Interviewer: The target is an anti-sigma factor antagonist from Chloroflexota: MEIKTKQLKRVDIIELYGRVDSNSAAQLEEAFKAITSEKRFRIVVDMEHLEYISSRGLRALITALKETRRWNRGDVRLCCIPQRIKLDVFDLTGLTPLFKIYSSSVEAVGSF

The starting nanobody, numbered sequentially along its chain, is: DVQLVESGGGLVQPGGSLRLSCAASESISSSDFMAWYRQGPGEQRELVAVILPKNDTLYADSVKGRFTISRDNAKNMVYLLMSNLRPEDTAVYYCNRVVGSPWGQGTQVTVSS

In silico complex, binder last:
Amino acid sequence: MEIKTKQLKRVDIIELYGRVDSNSAAQLEEAFKAITSEKRFRIVVDMEHLEYISSRGLRALITALKETRRWNRGDVRLCCIPQRIKLDVFDLTGLTPLFKIYSSSVEAVGSF
Amino acid sequence: DVQLVESGGGLVQPGGSLRLSCAASESISSSDFMAWYRQGPGEQRELVAVILPKNDTLYADSVKGRFTISRDNAKNMVYLLMSNLRPEDTAVYYCNRVVGSPWGQGTQVTVSS
């Protein structure tokens, strides 16, 4: 599993590659914390290359969502979700309505 | 397996209020994510509200400001207080852990004049 981050002027992009399992979910948690500790709260998670995400990975997303939305200072928005992940994880667990989801990173960044 | 039993549904007029209850068969840890879901006729089950560790909460946009999720871990209970109800809130409501628990029977909420 690999996480790449890109810092734009007002938005940060986290790109997920491969499998977010229970061990690698901690790396995702740390990536969110690194961004929010710098007082940046507009985050796009690019899932184009995501193959799998564990329950701990999902909890990391939900925790970051809550943290970034405190005092209306930001959000976590998702893009490029593979159809299998969308159906088998987000739709099946019922988490889809919590997130704003876009088909491209350009749209997700532009939504801020 | 944790068994979850929903109750408190019923028939209510638009603008009315209901409180749903969810009883768990075993202790709910303060570290668990608990949620309420709903399923309308012919629709997929959708998430309504989540309560996170330390009692932080998240809501679907369709219910934000009208619904409140809460829990009482000493009683193994999760609640959904619904106010200003609308006909589109008509559904069977389910509580569950976000990951890993079987679905209960649900409780029917019907909002009509």

Designer: All structures and outcomes here are computed predictions, not laboratory measurements.

Interviewer: What does the first trial, Phe33→Leu + Thr57→Ser in the binder's CDR1 and CDR2, do?

Designer: The starting nanobody has no reliable placement, so its contacts are unknown. The predicted effect is strongly positive, and this becomes the working design. Leu33 rests against target Arg59, and Ser57 makes a backbone hydrogen bond to target Lys66. Either substitution could be responsible.

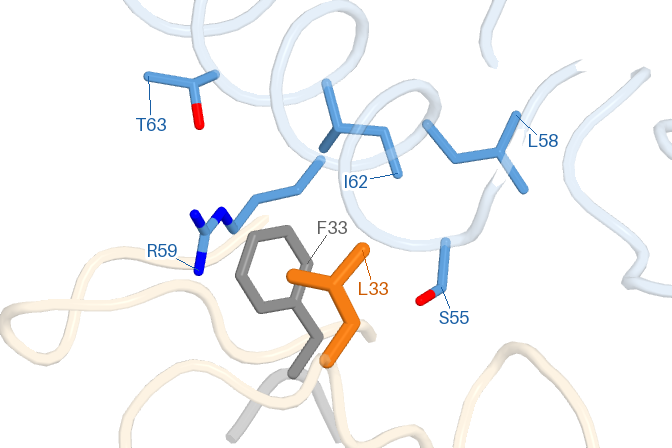
Phe33→Leu near target Arg59 and Ile62, with the old side chain gray, the new one orange and target residues blue. These views use one predicted model apiece and draw its polar contacts as dashes; the text goes by what most predictions agree on, which may be fewer bonds.

Interviewer: And Leu58→Ile + Ser101→Arg?

Designer: Leu58 touches target Ile62 and Lys66, while Ser101 in CDR3 has no consistent partner. The pair ranks higher and is kept. Ile58 additionally reaches target Leu65 and Leu98, and Arg101 grazes target Leu92. The wider hydrophobic contact may help, though neither substitution is isolated.

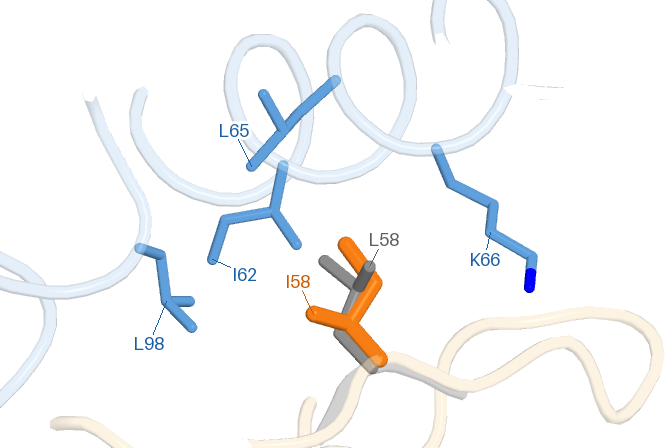
Leu58→Ile beside target Ile62, Leu65, Lys66 and Leu98.

Interviewer: What about Ser57→Tyr?

Designer: Ser57 has that backbone bond to target Lys66. Tyrosine is predicted to be very damaging, so serine stays. The bond survives, and the contacts don't explain the drop.

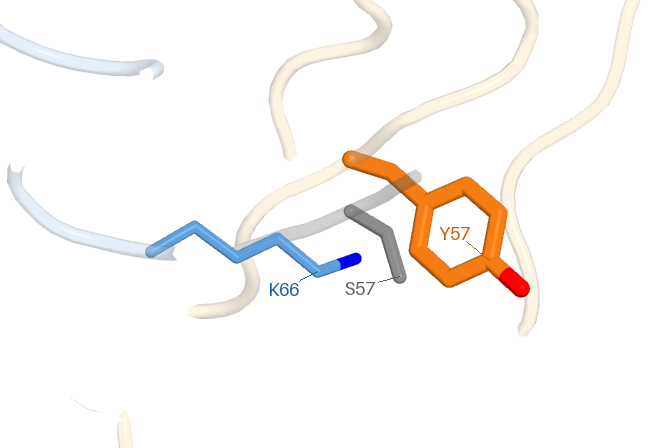
Ser57→Tyr beside target Lys66.

Interviewer: How does Ser31→Asp + Ile58→Leu fare?

Designer: Ser31 makes a backbone hydrogen bond to target Arg59, and Ile58 covers the patch around target Leu65. The pair is predicted to be tolerated, without gain, and isn't kept. Asp31 makes only glancing contacts and Leu58 covers less, but binder Ser30 now bonds to Arg59, perhaps compensating.

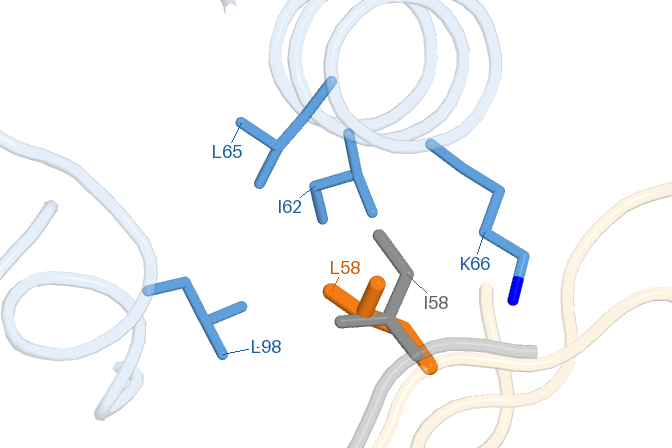
Ile58→Leu near target Lys66 and Leu98.

Interviewer: And Asp56→Ser + Ile58→Val?

Designer: Both old residues touch target Lys66, and Asp56 forms a salt bridge with target Arg70. The variant ranks far lower. The bridge disappears and Val58 misses target Leu65, so the shorter side chains may lack reach.

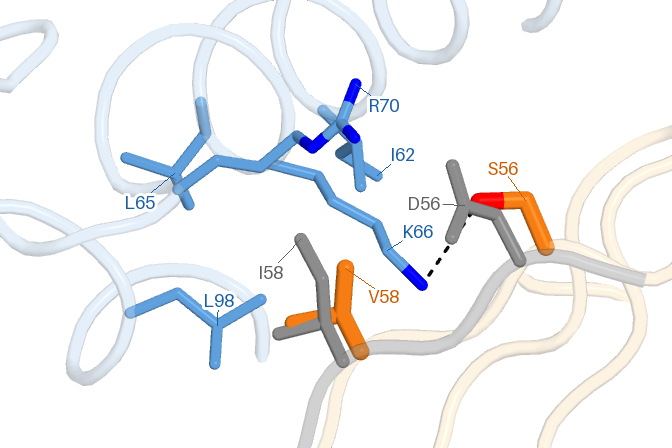
Asp56→Ser + Ile58→Val near target Leu65, Lys66 and Arg70.

Interviewer: What about Asp56→Pro + Ile58→Leu?

Designer: Starting from those same contacts, the predicted effect is strongly negative, with no dependable binding arrangement. Leu58 is tolerated in another pairing, so suspicion falls on proline, which removes the charge and constrains the backbone.

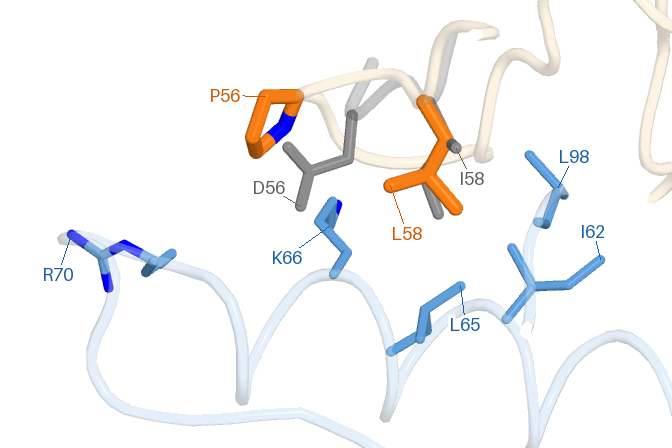
Asp56→Pro + Ile58→Leu with target Lys66, Arg70 and Leu98.

Interviewer: What does Leu52→Thr do?

Designer: Leu52 in CDR2 lies against target Ile62 and Lys66. Threonine is predicted to be highly advantageous and joins the working design. It touches target Arg59 and Ile62, while binder Asp32 gains hydrogen bonds to target Ser55 and the Arg56 backbone. The binder's Ser31 and Ser57 bonds and Asp56 salt bridge are lost, suggesting that the smaller residue lets the loops settle differently.

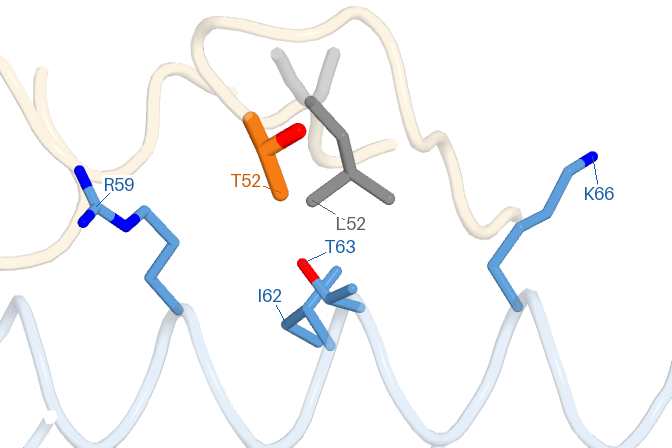
Leu52→Thr among target Arg59, Ile62, Thr63 and Lys66.

Interviewer: And Thr52→Ser?

Designer: Thr52 sits against target Arg59 and Ile62. Serine ranks far lower, so threonine stays. Ser52 only brushes Arg59 and loses Ile62. Both residues carry a hydroxyl, so threonine's methyl group probably supplies important packing.

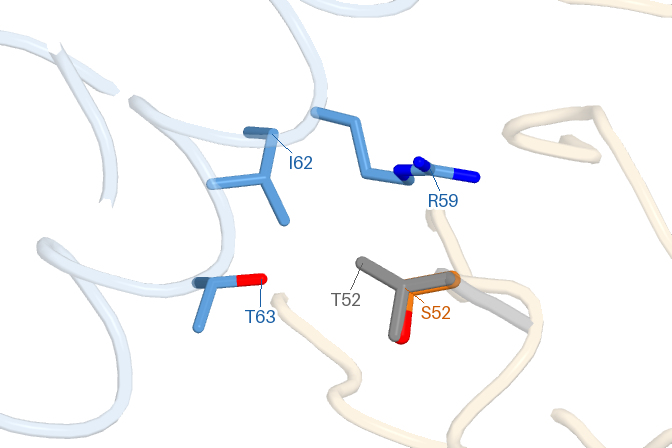
Thr52→Ser near target Arg59 and Ile62.

Interviewer: How about Tyr59→Phe + Arg101→Tyr?

Designer: Binder Tyr59 and Arg101 just skim target Leu98 and Leu92, respectively. The pair is predicted to be very harmful. Phe59 keeps its faint contact and Tyr101 has no lasting one, which hardly explains so large a loss.

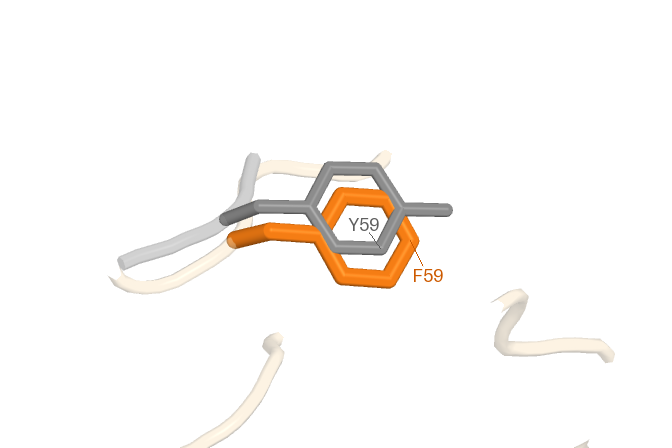
Tyr59→Phe, with no target residue close enough to draw.

Interviewer: What happens with Leu33→Tyr + Val50→Ile?

Designer: Leu33 nestles against target Leu58, Arg59 and Ile62, and Val50 also meets Ile62. The predicted effect is strongly negative, and the nanobody has no reliable placement. Both replacements are larger and may overfill a snug site.

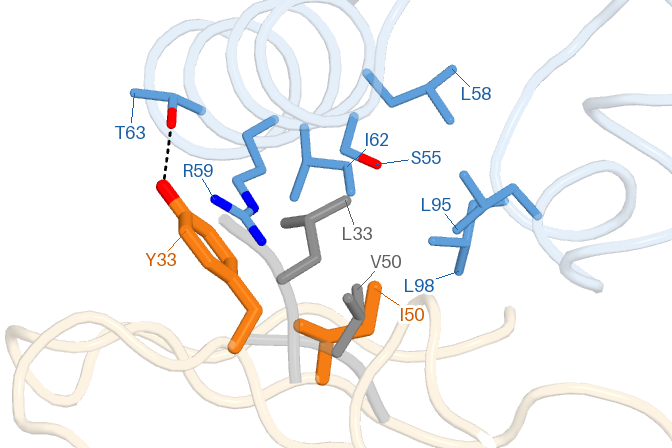
Leu33→Tyr + Val50→Ile around target Leu58, Arg59 and Ile62.

Interviewer: And Asp32→Glu?

Designer: Asp32 hydrogen-bonds to target Ser55 and the Arg56 backbone, and forms a salt bridge with target Arg59. Glutamate ranks lower and holds no stable contact. With the charge unchanged, its extra length probably spoils the geometry.

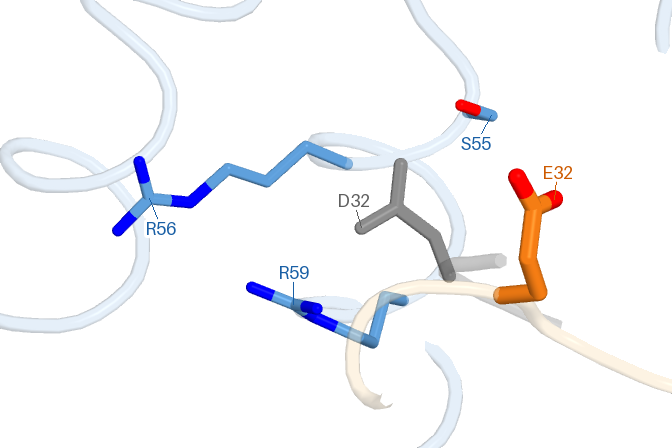
Asp32→Glu beside target Ser55, Arg56 and Arg59.

Interviewer: What about Thr52→Ile + Ile58→Ala?

Designer: Thr52 meets target Arg59 and Ile62, while Ile58 meets target Leu65, Lys66 and Leu98. The pair is predicted to be severely damaging. Ile52 retains only Ile62, Ala58 merely grazes that residue, and binder Asp32 loses its hydrogen bonds. Lost packing and shifted loops could both contribute.

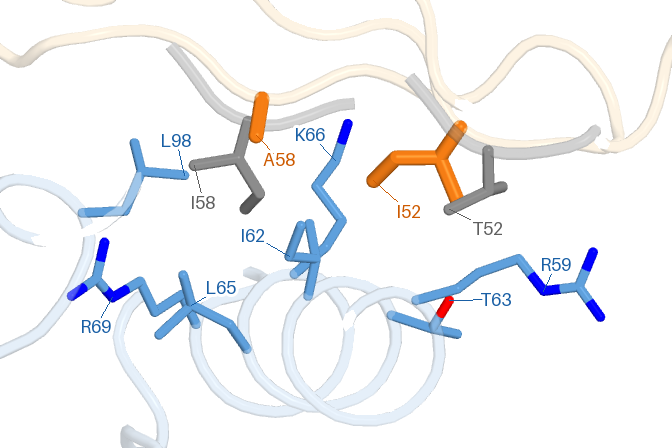
Thr52→Ile + Ile58→Ala near target Arg59, Ile62, Leu65 and Leu98.

Interviewer: How does Asp56→Ile + Tyr59→Leu fare?

Designer: In the working design, Asp56 hydrogen-bonds to target Thr63 and touches Lys66, while Tyr59 skims target Leu98. This variant ranks far lower. Ile56 keeps the packing without the bond, Leu59 loses contact, and binder Asp32 loosens its hold. A weakened polar network is a plausible cause.

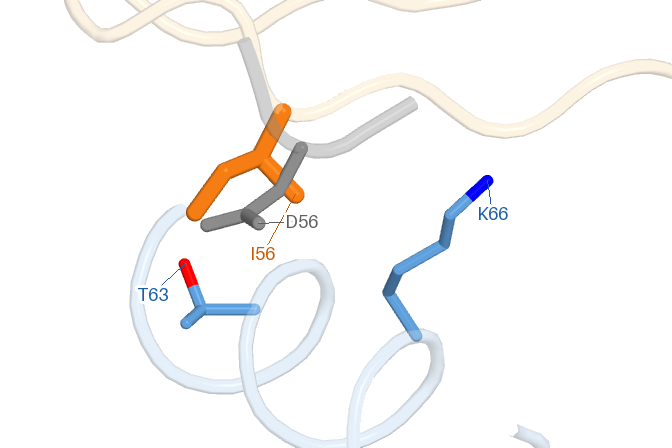
Asp56→Ile beside target Thr63 and Lys66.

Interviewer: And Thr52→Tyr + Asp56→Gln?

Designer: The old residues line the target helix from Arg59 to Lys66. The change is predicted to be very harmful, leaving no trustworthy complex. Tyrosine may be too bulky, though glutamine's share can't be separated.

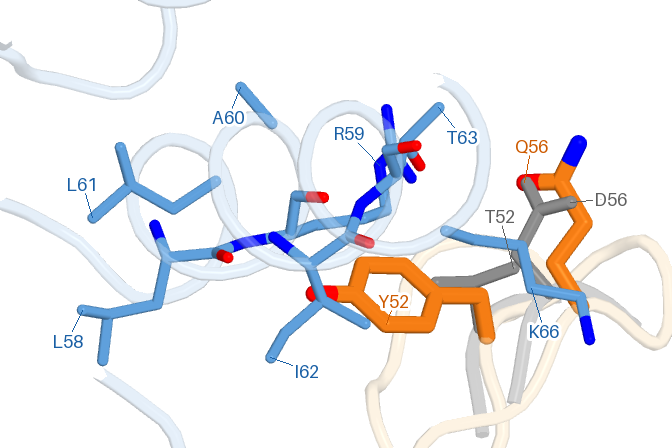
Thr52→Tyr + Asp56→Gln laid onto the working design's pose, near target Arg59, Ile62 and Thr63.

Interviewer: What does Pro53→Asp do?

Designer: Pro53 leans on target Arg59. Aspartate is predicted to be harmless but no better, so proline stays. Asp53 keeps the contact and adds a salt bridge, whose benefit may be offset by shedding water or losing proline's rigidity.

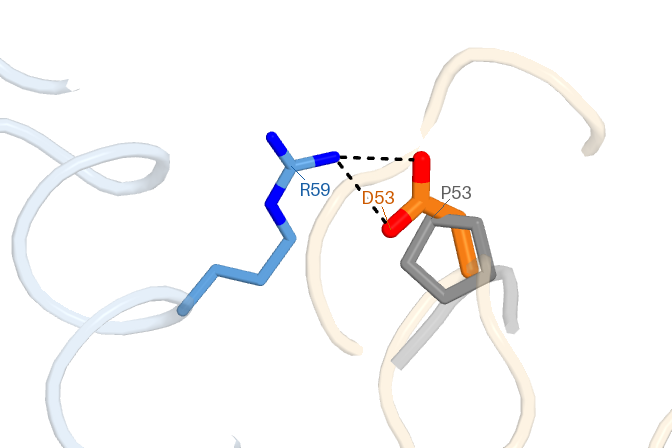
Pro53→Asp beside target Arg59.

Interviewer: How about Asp32→Asn + Thr52→Lys?

Designer: Both old residues contact target Arg59, Asp32 through a salt bridge. The predicted effect is strongly negative, with no credible placement. Removing an acid and adding a long, positive side chain probably suits this arginine-bearing surface poorly.

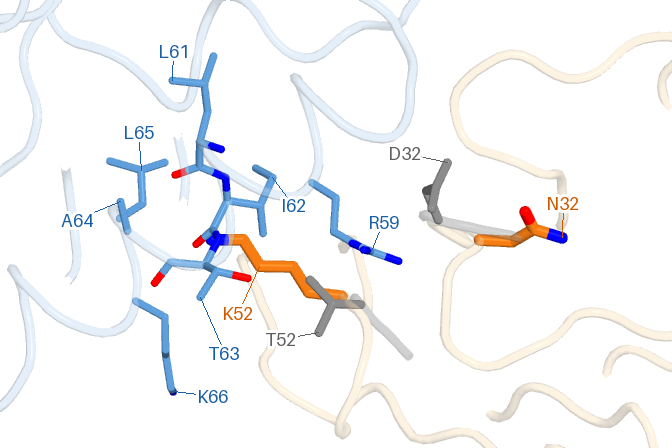
Asp32→Asn + Thr52→Lys laid onto the working design's pose, near target Arg59, Ile62 and Lys66.

Interviewer: And Asp32→Trp + Val98→Asp?

Designer: Asp32 holds its network around target Arg59, and Val98 in CDR3 touches target Thr93 and Leu95. The variant ranks far lower, and its position on the target is uncertain. Tryptophan likely disrupts the network, while aspartate puts charge against a largely nonpolar patch. Either might suffice.

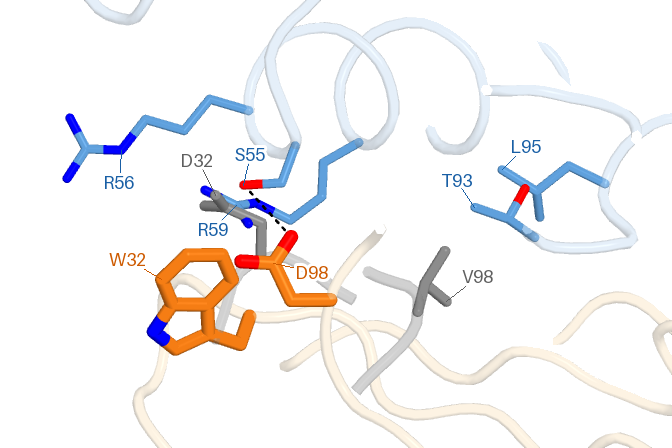
Asp32→Trp + Val98→Asp with target Ser55, Arg59, Thr93 and Leu95.

Interviewer: What about Arg101→Leu?

Designer: Arg101 only brushes target Leu92. Leucine is predicted to be tolerated, ranking about level, and isn't adopted. It makes no persistent contact, suggesting a peripheral position.

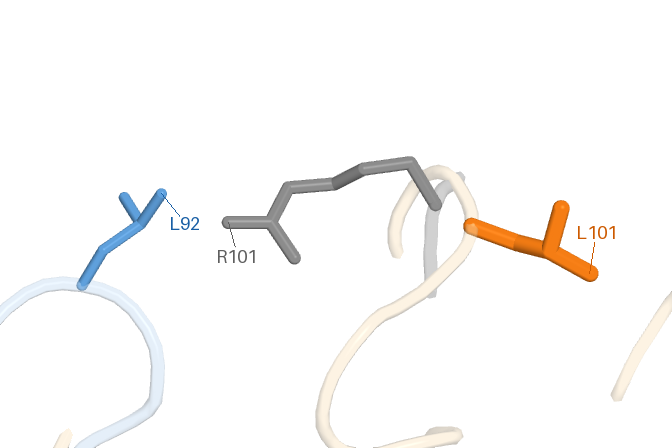
Arg101→Leu near target Leu92.

Interviewer: Which design is best overall?

Designer: The one carrying Phe33→Leu + Leu52→Thr + Thr57→Ser + Leu58→Ile + Ser101→Arg, which ranks far higher than the start and has a confidently predicted interface: DVQLVESGGGLVQPGGSLRLSCAASESISSSDLMAWYRQGPGEQRELVAVITPKNDSIYADSVKGRFTISRDNAKNMVYLLMSNLRPEDTAVYYCNRVVGRPWGQGTQVTVSS

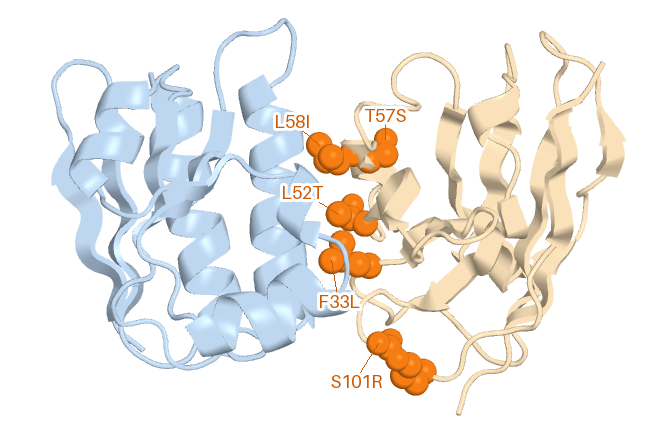
The whole final complex, with the target pale blue, the binder pale orange and side chains that differ from the start as orange spheres.

Interviewer: What does this target want from a binder?

Designer: The predictions favor compact side chains along the target helix from Ser55 to Lys66. Single substitutions give the clearest evidence. Binder position 32 favors aspartate, a short acid that meets target Ser55, Arg56 and Arg59. Position 52 favors threonine over both larger leucine and smaller serine, and position 57 favors serine over tyrosine, for unclear reasons.

Paired substitutions suggest the rest. Binder Leu33 and Val50 supply modest hydrophobic groups around target Ile62, and binder Asp56 offers a polar partner to target Thr63. Isoleucine or leucine at binder position 58 reaches target Lys66 and Leu98, while binder Val98 covers target Thr93 and Leu95. The binder's framework residues Tyr37 and Leu47 also make contact but are never varied.

The predictions disfavor variants that add bulk at binder positions 32, 33, 50 or 52, shorten 58, replace Asp56, or put charge at 52 or 98. An extra salt bridge alone doesn't guarantee better predicted binding.